# Designing a nanobody against a DUF2849 protein

The target is a DUF2849 domain-containing protein from a Rhodospirillaceae bacterium.

Target sequence: MKSPQVITANRLKDGDVVYLTPENKWSEKIDDAIVARSDEDIAAFMTIAKQAIKDLEIIDPYEFDVEHSGKELKPISMREIIRAAGPTIRRDLGKQARNE

Starting nanobody, numbered sequentially rather than by an antibody scheme: QVQLQESGGGLVAAGGSLRLSCAASGNTSGIFAMGWYRQAPGKERELVASILSSGTTYYADSVKGRFTISRDNAKNTVYLAMASLKPEDTAVYYCAAVRLKDVTSNLYSEEGYSYWGQGTQVTVSS

A model of the two together, with the target as the first chain:
């Protein structure tokens, strides 16, 4: 029914774009993200995200649509493609630029 | 209100395979997540695999590629197919479940599950 979605946020300590993974961890790699396939999944994962806010781990969690490209997860929207490629603080020094 | 019954445990040689089943009965509507935990002697109970009502799965690193969790919605049953078994897989295996309305921030920890089976012993001999 629904397009697959993942939960993203910004890590509080460094501002990096992160994604919810299993075991309530947050990773900078979108391919580590746990995939929500229903509204019930989203509700459950947002409960985890709300606790992470209270624990001062992240801010501004939300879900967004992805699609599978083989084993990879790819955002559908341009905004999320850009976020996955780099940190929110310095757009021109994004994640893709860090492998100098 | 939900009863979980494990089956399929036993003794198996290293490298062998075993399939565990967990049947849910009682008021099974609204079950969101089901999973398998295990506890070896002297160790804490640990997550092995979980599956959401949507079909999304999660596996502990120690079992990835060897164990497969699956779910038969019509039978309210979850299965754990275990292959390439090792002596360190020896443990009591517990089935666990939680309803969507009871989900907390502890979803992937044992505290996040409301219903537990009695456990089934898996012993892997060398």
């Amino acid at each position: 029914m629904k397009s697959p979605q993942v939960i993203t946020a910004n890590r509080l300590k460094d501002g990096d774009v992160v994604y919810l993974t299993p075991e309530n961890k947050w990773s900078e790699k979108i391919d580590d993200a746990i995939v929500a396939r229903s509204d019930e999944d989203i509700a459950a994962f947002m409960t985890i995200a709300k606790q992470a806010i209270k624990d001062l781990e992240i801010i501004d969690p939300y879900e967004f649509d992805v699609e599978h490209s083989g084993k990879e997860l790819k955002p559908i929207s341009m905004r999320e493609i850009i976020r996955a490629a780099g940190p929110t603080i310095r757009r021109d020094l994004g994640k893709q630029a860090r492998n100098e | 209100q939900v009863q979980l019954q494990e089956s399929g445990g036993g003794l198996v040689a290293a490298g062998g395979s075993l399939r565990l089943s967990c049947a849910a009965s009682g008021n099974t509507s609204g079950i969101f997540a089901m999973g398998w935990y295990r506890q070896a002697p002297g160790k804490e109970r640990e997550l092995v695999a979980s599956i959401l009502s949507s079909g999304t799965t999660y596996y502990a690193d120690s079992v990835k590629g060897r164990f497969t969790i699956s779910r038969d919605n019509a039978k309210n049953t979850v299965y754990l197919a275990m292959a390439s078994l090792k002596p360190e897989d020896t443990a009591v295996y517990y089935c666990a479940a939680v309803r969507l309305k009871d989900v907390t921030s502890n979803l992937y920890s044992e505290e996040g599950y409301s219903y537990w089976g009695q456990g089934t012993q898996v012993t892997v001999s060398s």

All structures and binding effects described here are computed predictions, not measurements.

## Round 1

Problem: How should a variant with F32L in CDR1, plus S54N and Y58H in CDR2, rank against the starting nanobody?

Solution: Below it in predicted binding. The binder loses an aromatic ring at 32, trades a hydroxyl for an amide at 54 and takes a smaller ring at 58. Neither design can be placed reliably on the target, so contacts cannot explain the drop.

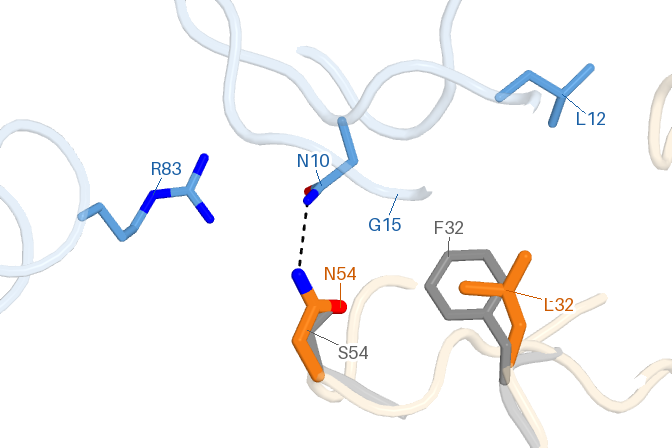
Binder replacements S54N and F32L are overlaid, old side chains gray and new ones orange, with target Asn10, Leu12, Gly15 and Arg83 in blue. Throughout, dashed lines are the polar contacts of just the one model drawn; the text counts only contacts that most of the models share.

## Round 2

Problem: Should we expect L100N, in CDR3, to leave binding intact or change it?

Solution: The prediction is a change for the worse. A polar amide replaces a hydrophobic side chain of similar size. Nonpolar character may matter here, but there is no dependable pose to show why.

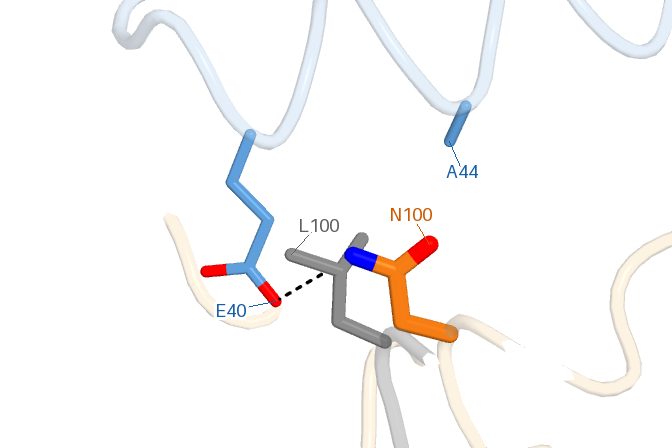
Binder replacement L100N, with target Glu40 and Ala44.

## Round 3

Problem: What is the predicted effect of T56R, in CDR2, on binding?

Solution: Negative. A short, branched side chain bearing a hydroxyl becomes long and positively charged. With both poses uncertain, we cannot tell whether size or charge is responsible.

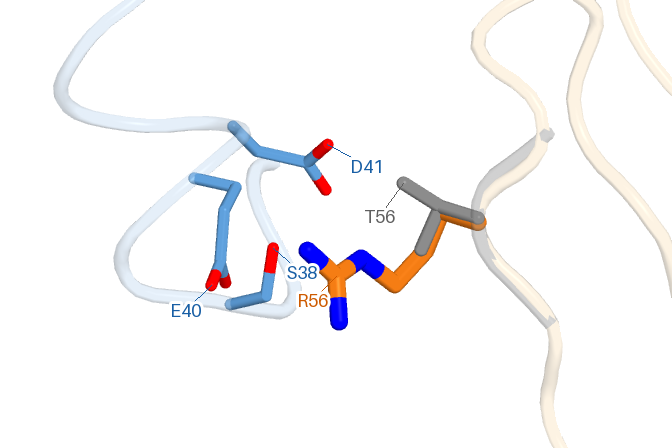
An overlay of binder replacement T56R, with target Ser38, Glu40 and Asp41.

## Round 4

Problem: What binding outcome do we expect from F32Y in CDR1 with V103A and L107V in CDR3?

Solution: Probably diminished binding. The binder's ring at 32 gains a hydroxyl while two hydrophobic side chains shrink. There are no trustworthy contacts to separate these effects, and the starting design remains the running best.

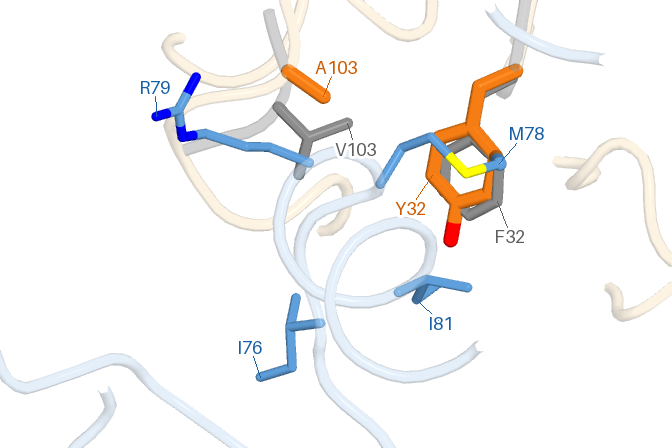
An overlay of binder replacements F32Y and V103A, with target Ile76, Met78, Arg79 and Ile81.

## Round 5

Problem: Is F32W, in CDR1, a gain-of-affinity replacement?

Solution: Yes, predicted affinity improves, and F32W enters the running best. The nanobody now adopts a credible pose, in which its Trp32 rests against Glu40, Asp41, Ala44 and Phe45 on a target helix and hydrogen-bonds to Asp41. Tryptophan offers a broader ring system than phenylalanine, along with an NH donor. Either may help settle this particular design on the helix.

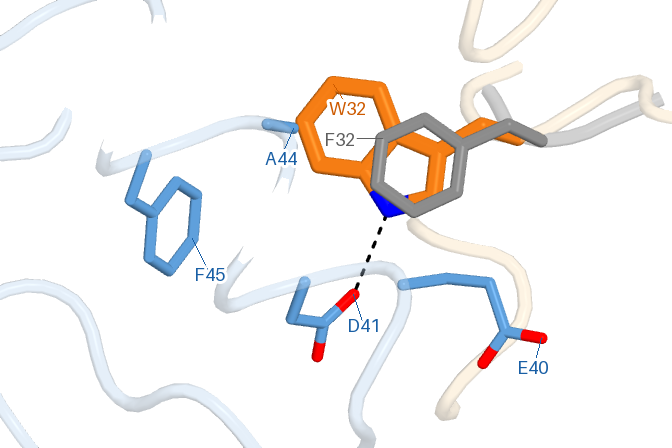
Binder replacement F32W, with target Glu40, Asp41, Ala44 and Phe45.

## Round 6

Problem: Where should L52I, in CDR2, rank against the running best?

Solution: Far below it in predicted binding. Binder Leu52 leans on target Phe45, whereas the isoleucine variant has no reliable pose. The two side chains are hydrophobic isomers, which suggests that shape matters: branching closer to the backbone may spoil the fit against the target's ring.

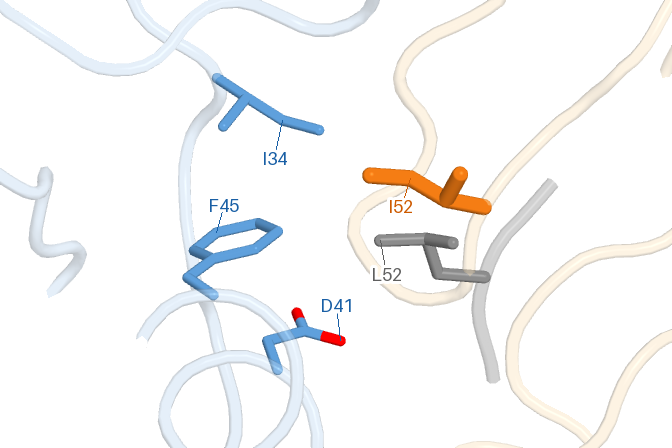
Binder replacement L52I, with target Ile34, Asp41 and Phe45.

## Round 7

Problem: Does Y58H alone, in CDR2, leave binding intact or change it?

Solution: It leaves predicted binding about intact. Binder Tyr58 touches Pro22 and Glu23 in a target loop and hydrogen-bonds to Glu23. Histidine keeps only the proline contact, so the bond to the glutamate seems to add little, perhaps because water can serve it equally well. The running best keeps Tyr58.

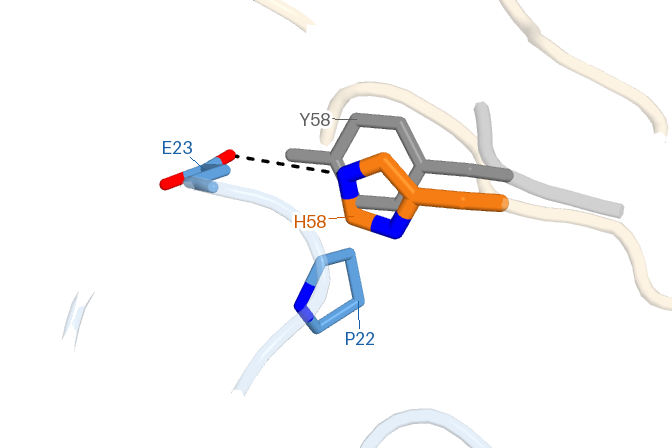
Binder replacement Y58H, with target Pro22 and Glu23.

## Round 8

Problem: Briefly, what do L100I, N106S and L107D, all in CDR3, do to binding?

Solution: The predicted effect is strongly negative. In the running best, binder Leu100 meets target Glu40 and Ala44, binder Asn106 grazes target Asn24, and binder Leu107 lies against target Ile48. The variant cannot be placed with confidence. Putting a charged aspartate beside that isoleucine is a plausible cause, but the three replacements are not separated here.

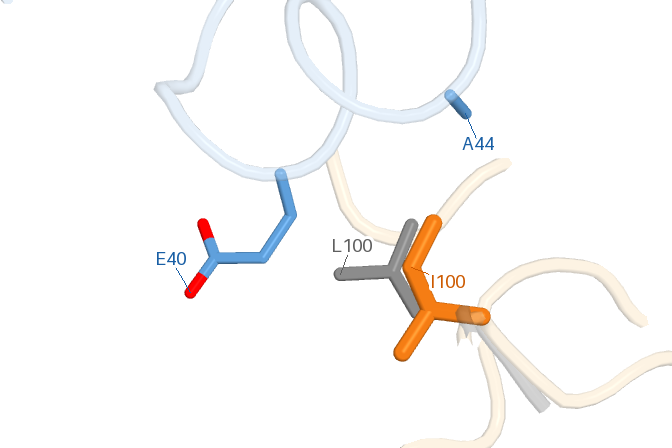
An overlay of binder replacement L100I, with target Glu40 and Ala44.

## Round 9

Problem: What is the expected binding outcome of W32G, in CDR1?

Solution: Probably much diminished binding. Glycine removes the binder side chain that covers target Glu40, Asp41, Ala44 and Phe45, and no convincing pose remains. The likely cost is the loss of aromatic packing on the helix, possibly compounded by a more flexible loop.

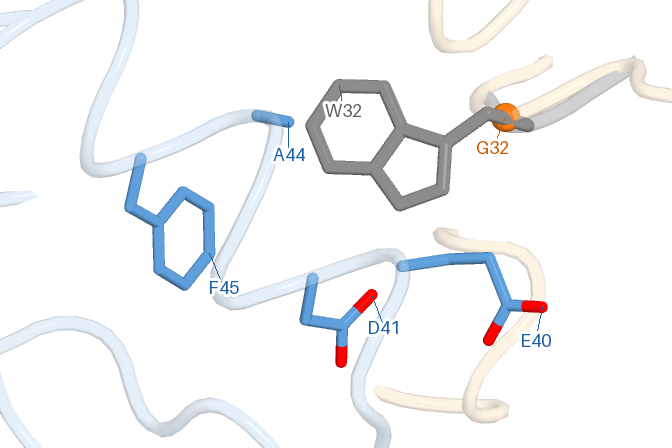
An overlay of binder replacement W32G, with target Glu40, Asp41, Ala44 and Phe45.

## Round 10

Problem: Is L107Y, in CDR3, a gain-of-affinity replacement?

Solution: No, it sharply reduces predicted affinity. Binder Leu107 makes a nonpolar contact with target Ile48, and with tyrosine the pose becomes uncertain. A long, rigid ring with a polar tip may not fit where leucine does.

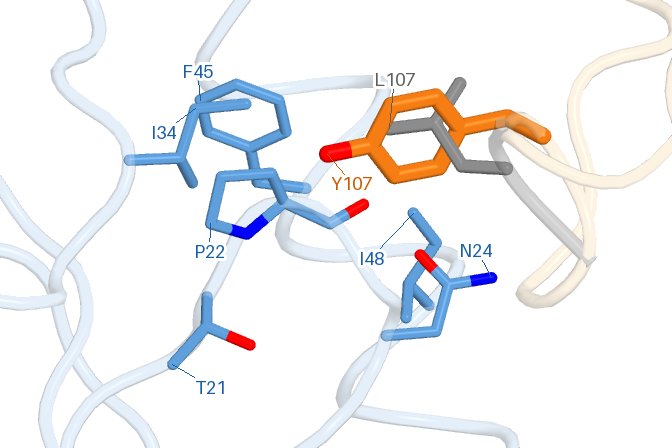
An overlay of binder replacement L107Y, with target Thr21, Pro22, Asn24, Ile34, Phe45 and Ile48.

## Round 11

Problem: How should N106L, in CDR3, rank against the running best?

Solution: Far below it in modelled binding. Binder Asn106 only brushes target Asn24, yet leucine leaves the complex without a dependable pose. So faint a contact does not explain the loss. Asparagine might instead support the shape of CDR3.

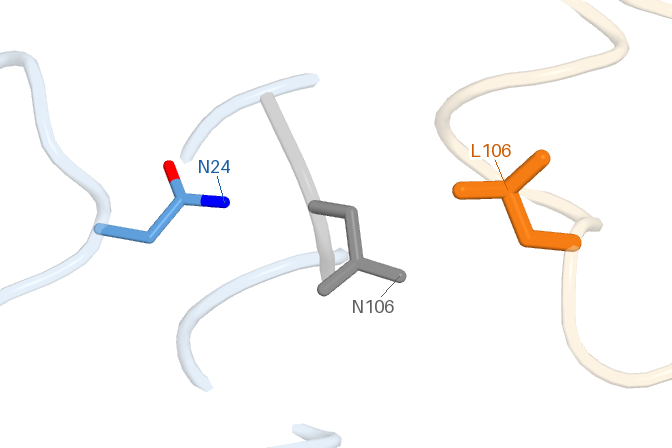
An overlay of binder replacement N106L, with target Asn24.

## Round 12

Problem: Should we expect S53R, in CDR2, to preserve binding or change it?

Solution: Expect a change for the better. Binder Ser53 has no consistent partner, whereas Arg53 forms a salt bridge with target Glu40. Its length and positive charge probably let it use an acidic group beyond serine's reach. S53R joins F32W in the running best.

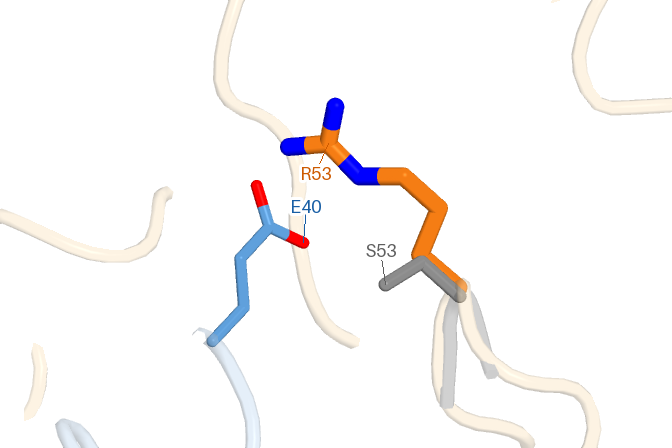
Binder replacement S53R, with target Glu40.

## Round 13

Problem: What is the predicted effect of Y108F, in CDR3, on binding?

Solution: Positive. Binder Tyr108 contacts target Pro22, Glu23 and Ile34. Phenylalanine gives up Glu23, keeps the other two and reaches target Phe45 and Ile48. Removing the hydroxyl apparently lets the ring settle into the hydrophobic patch between the target's loops and helix. Although binder Leu100 loses touch with target Ala44, Y108F is carried forward.

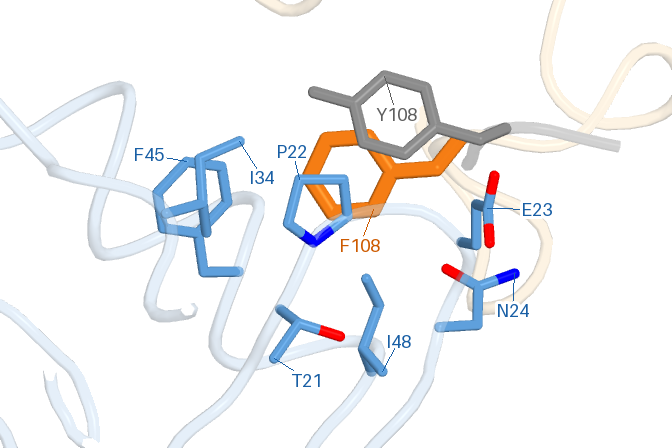
Binder replacement Y108F, with target Thr21, Pro22, Glu23, Asn24, Ile34, Phe45 and Ile48.

## Round 14

Problem: What do we expect from W32F, which restores the original CDR1 residue?

Solution: Binding is predicted to stay about the same. Binder Phe32 still covers target Glu40, Asp41 and Ala44, but lacks tryptophan's contact with target Phe45 and its hydrogen bond to Asp41. Tryptophan helps in round 5, so its value seems to depend on context: binder Arg53 and Phe108 may now hold the pose well enough. The running best keeps Trp32.

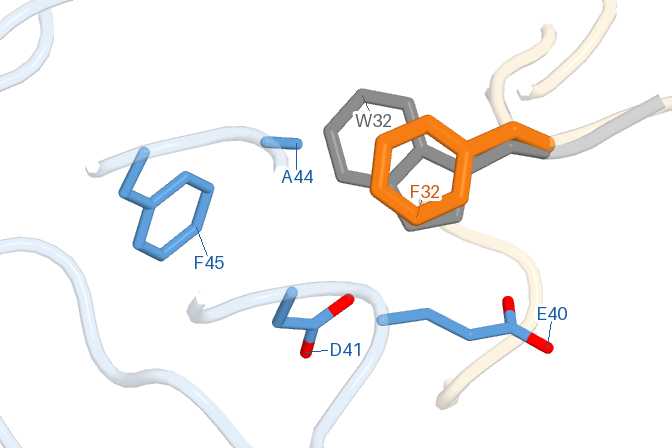
Binder replacement W32F, with target Glu40, Asp41, Ala44 and Phe45.

## Round 15

Problem: Do W32F and A33Q in CDR1, with L100I in CDR3, bring a gain in affinity?

Solution: Yes, computed affinity improves, and all three enter the running best. Binder Phe32 makes the same contacts as in round 14. Binder Gln33, like the alanine before it, has no lasting contact with the target, and binder Ile100 touches target Glu40 as leucine does. Elsewhere, binder Ser109 gains a hydrogen bond to target Asn24.

Since W32F alone is neutral, the gain presumably involves A33Q, L100I or the combination, perhaps through a small shift of the binder's loops. No single replacement can take the credit.

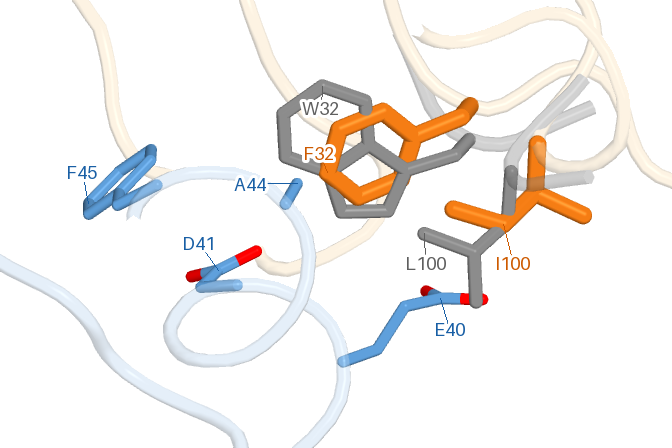
Binder replacements W32F and L100I, with target Glu40, Asp41, Ala44 and Phe45.

## Round 16

Problem: Where should a variant with F32L, L52N and N106K, one in each CDR, rank against the running best?

Solution: Far below it in predicted binding. The binder loses its ring against target Glu40, Asp41 and Ala44, turns polar opposite target Phe45 and gains a charge near target Asn24. No reliable pose results. Binder positions 52 and 106 are each sensitive in earlier rounds, so either could contribute, as could the missing ring.

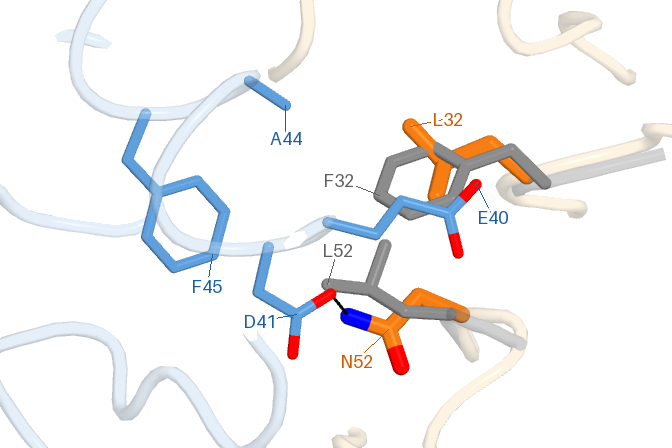
Binder replacements F32L and L52N, with target Glu40, Asp41, Ala44 and Phe45.

## Round 17

Problem: Will F108L, in CDR3, leave binding intact or change it?

Solution: Predicted binding stays roughly intact. Leucine loses phenylalanine's contacts with target Leu20 and Thr21 but retains Pro22, Asn24, Ile34, Phe45 and Ile48, suggesting that this patch needs hydrophobic bulk more than aromaticity.

Neighbouring contacts also shift. Binder Tyr58 leaves target Ile34 to touch and hydrogen-bond with target Glu23. Target Asn24 loses its hydrogen bond with binder Ser109 and gains a backbone hydrogen bond with binder Ser105. The running best keeps Phe108.

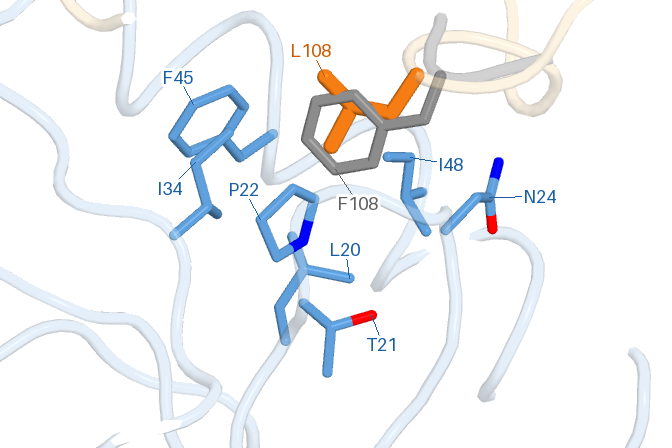
Binder replacement F108L, with target Leu20, Thr21, Pro22, Asn24, Ile34, Phe45 and Ile48.

## The resulting design

The overall best is the design from round 15, predicted to bind far better than the start and modelled with a confident interface. It carries A33Q, S53R, L100I and Y108F, with position 32 back at phenylalanine.

Final sequence: QVQLQESGGGLVAAGGSLRLSCAASGNTSGIFQMGWYRQAPGKERELVASILRSGTTYYADSVKGRFTISRDNAKNTVYLAMASLKPEDTAVYYCAAVRIKDVTSNLFSEEGYSYWGQGTQVTVSS

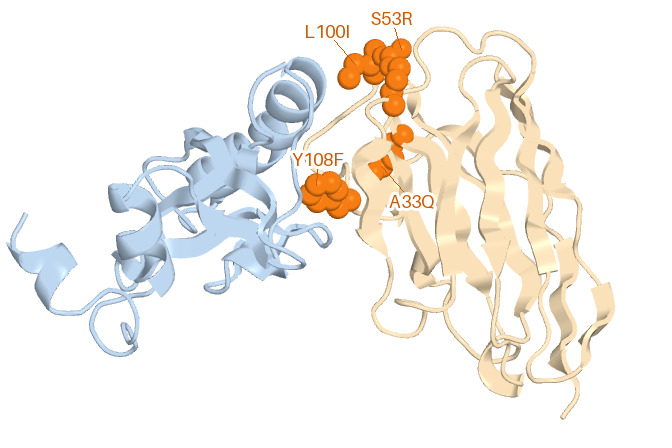
The whole final complex, with the target pale blue, the binder pale orange and side chains that differ from the start as orange spheres.

## What does this target want from a binder?

The predictions favor nonpolar side chains over target Pro22, Ile34, Phe45 and Ile48. Phenylalanine or leucine at binder position 108 spans this patch. Beside it, binder Leu52 meets target Phe45, and binder Leu107 covers target Ala44, Phe45 and Ile48.

At the acidic end of the target helix, they favor an aromatic residue at binder position 32, either phenylalanine or tryptophan once the other contacts are in place, and arginine at 53 to pair with target Glu40. Binder Ile100 also rests against that glutamate, though its benefit appears only in a combination that includes Gln33.

Small polar binder residues complete the modelled interface through hydrogen bonds: Ser54 to target Asp41, Thr56 to target Val35 and Arg37, Thr104 to target Thr47, and Ser109 to target Asn24. The separate worth of these bonds is not established. Binder position 58 tolerates either tyrosine or histidine against target Pro22.

The predictions argue against stripping the binder's side chain at 32, changing the branching at 52, or placing tyrosine at 107 or leucine at 106. Arginine at 56 and asparagine at 100 are also disfavored, at least in the starting design. Hydrophobicity alone appears insufficient, as each side chain must also suit the shape of its site and its own loop.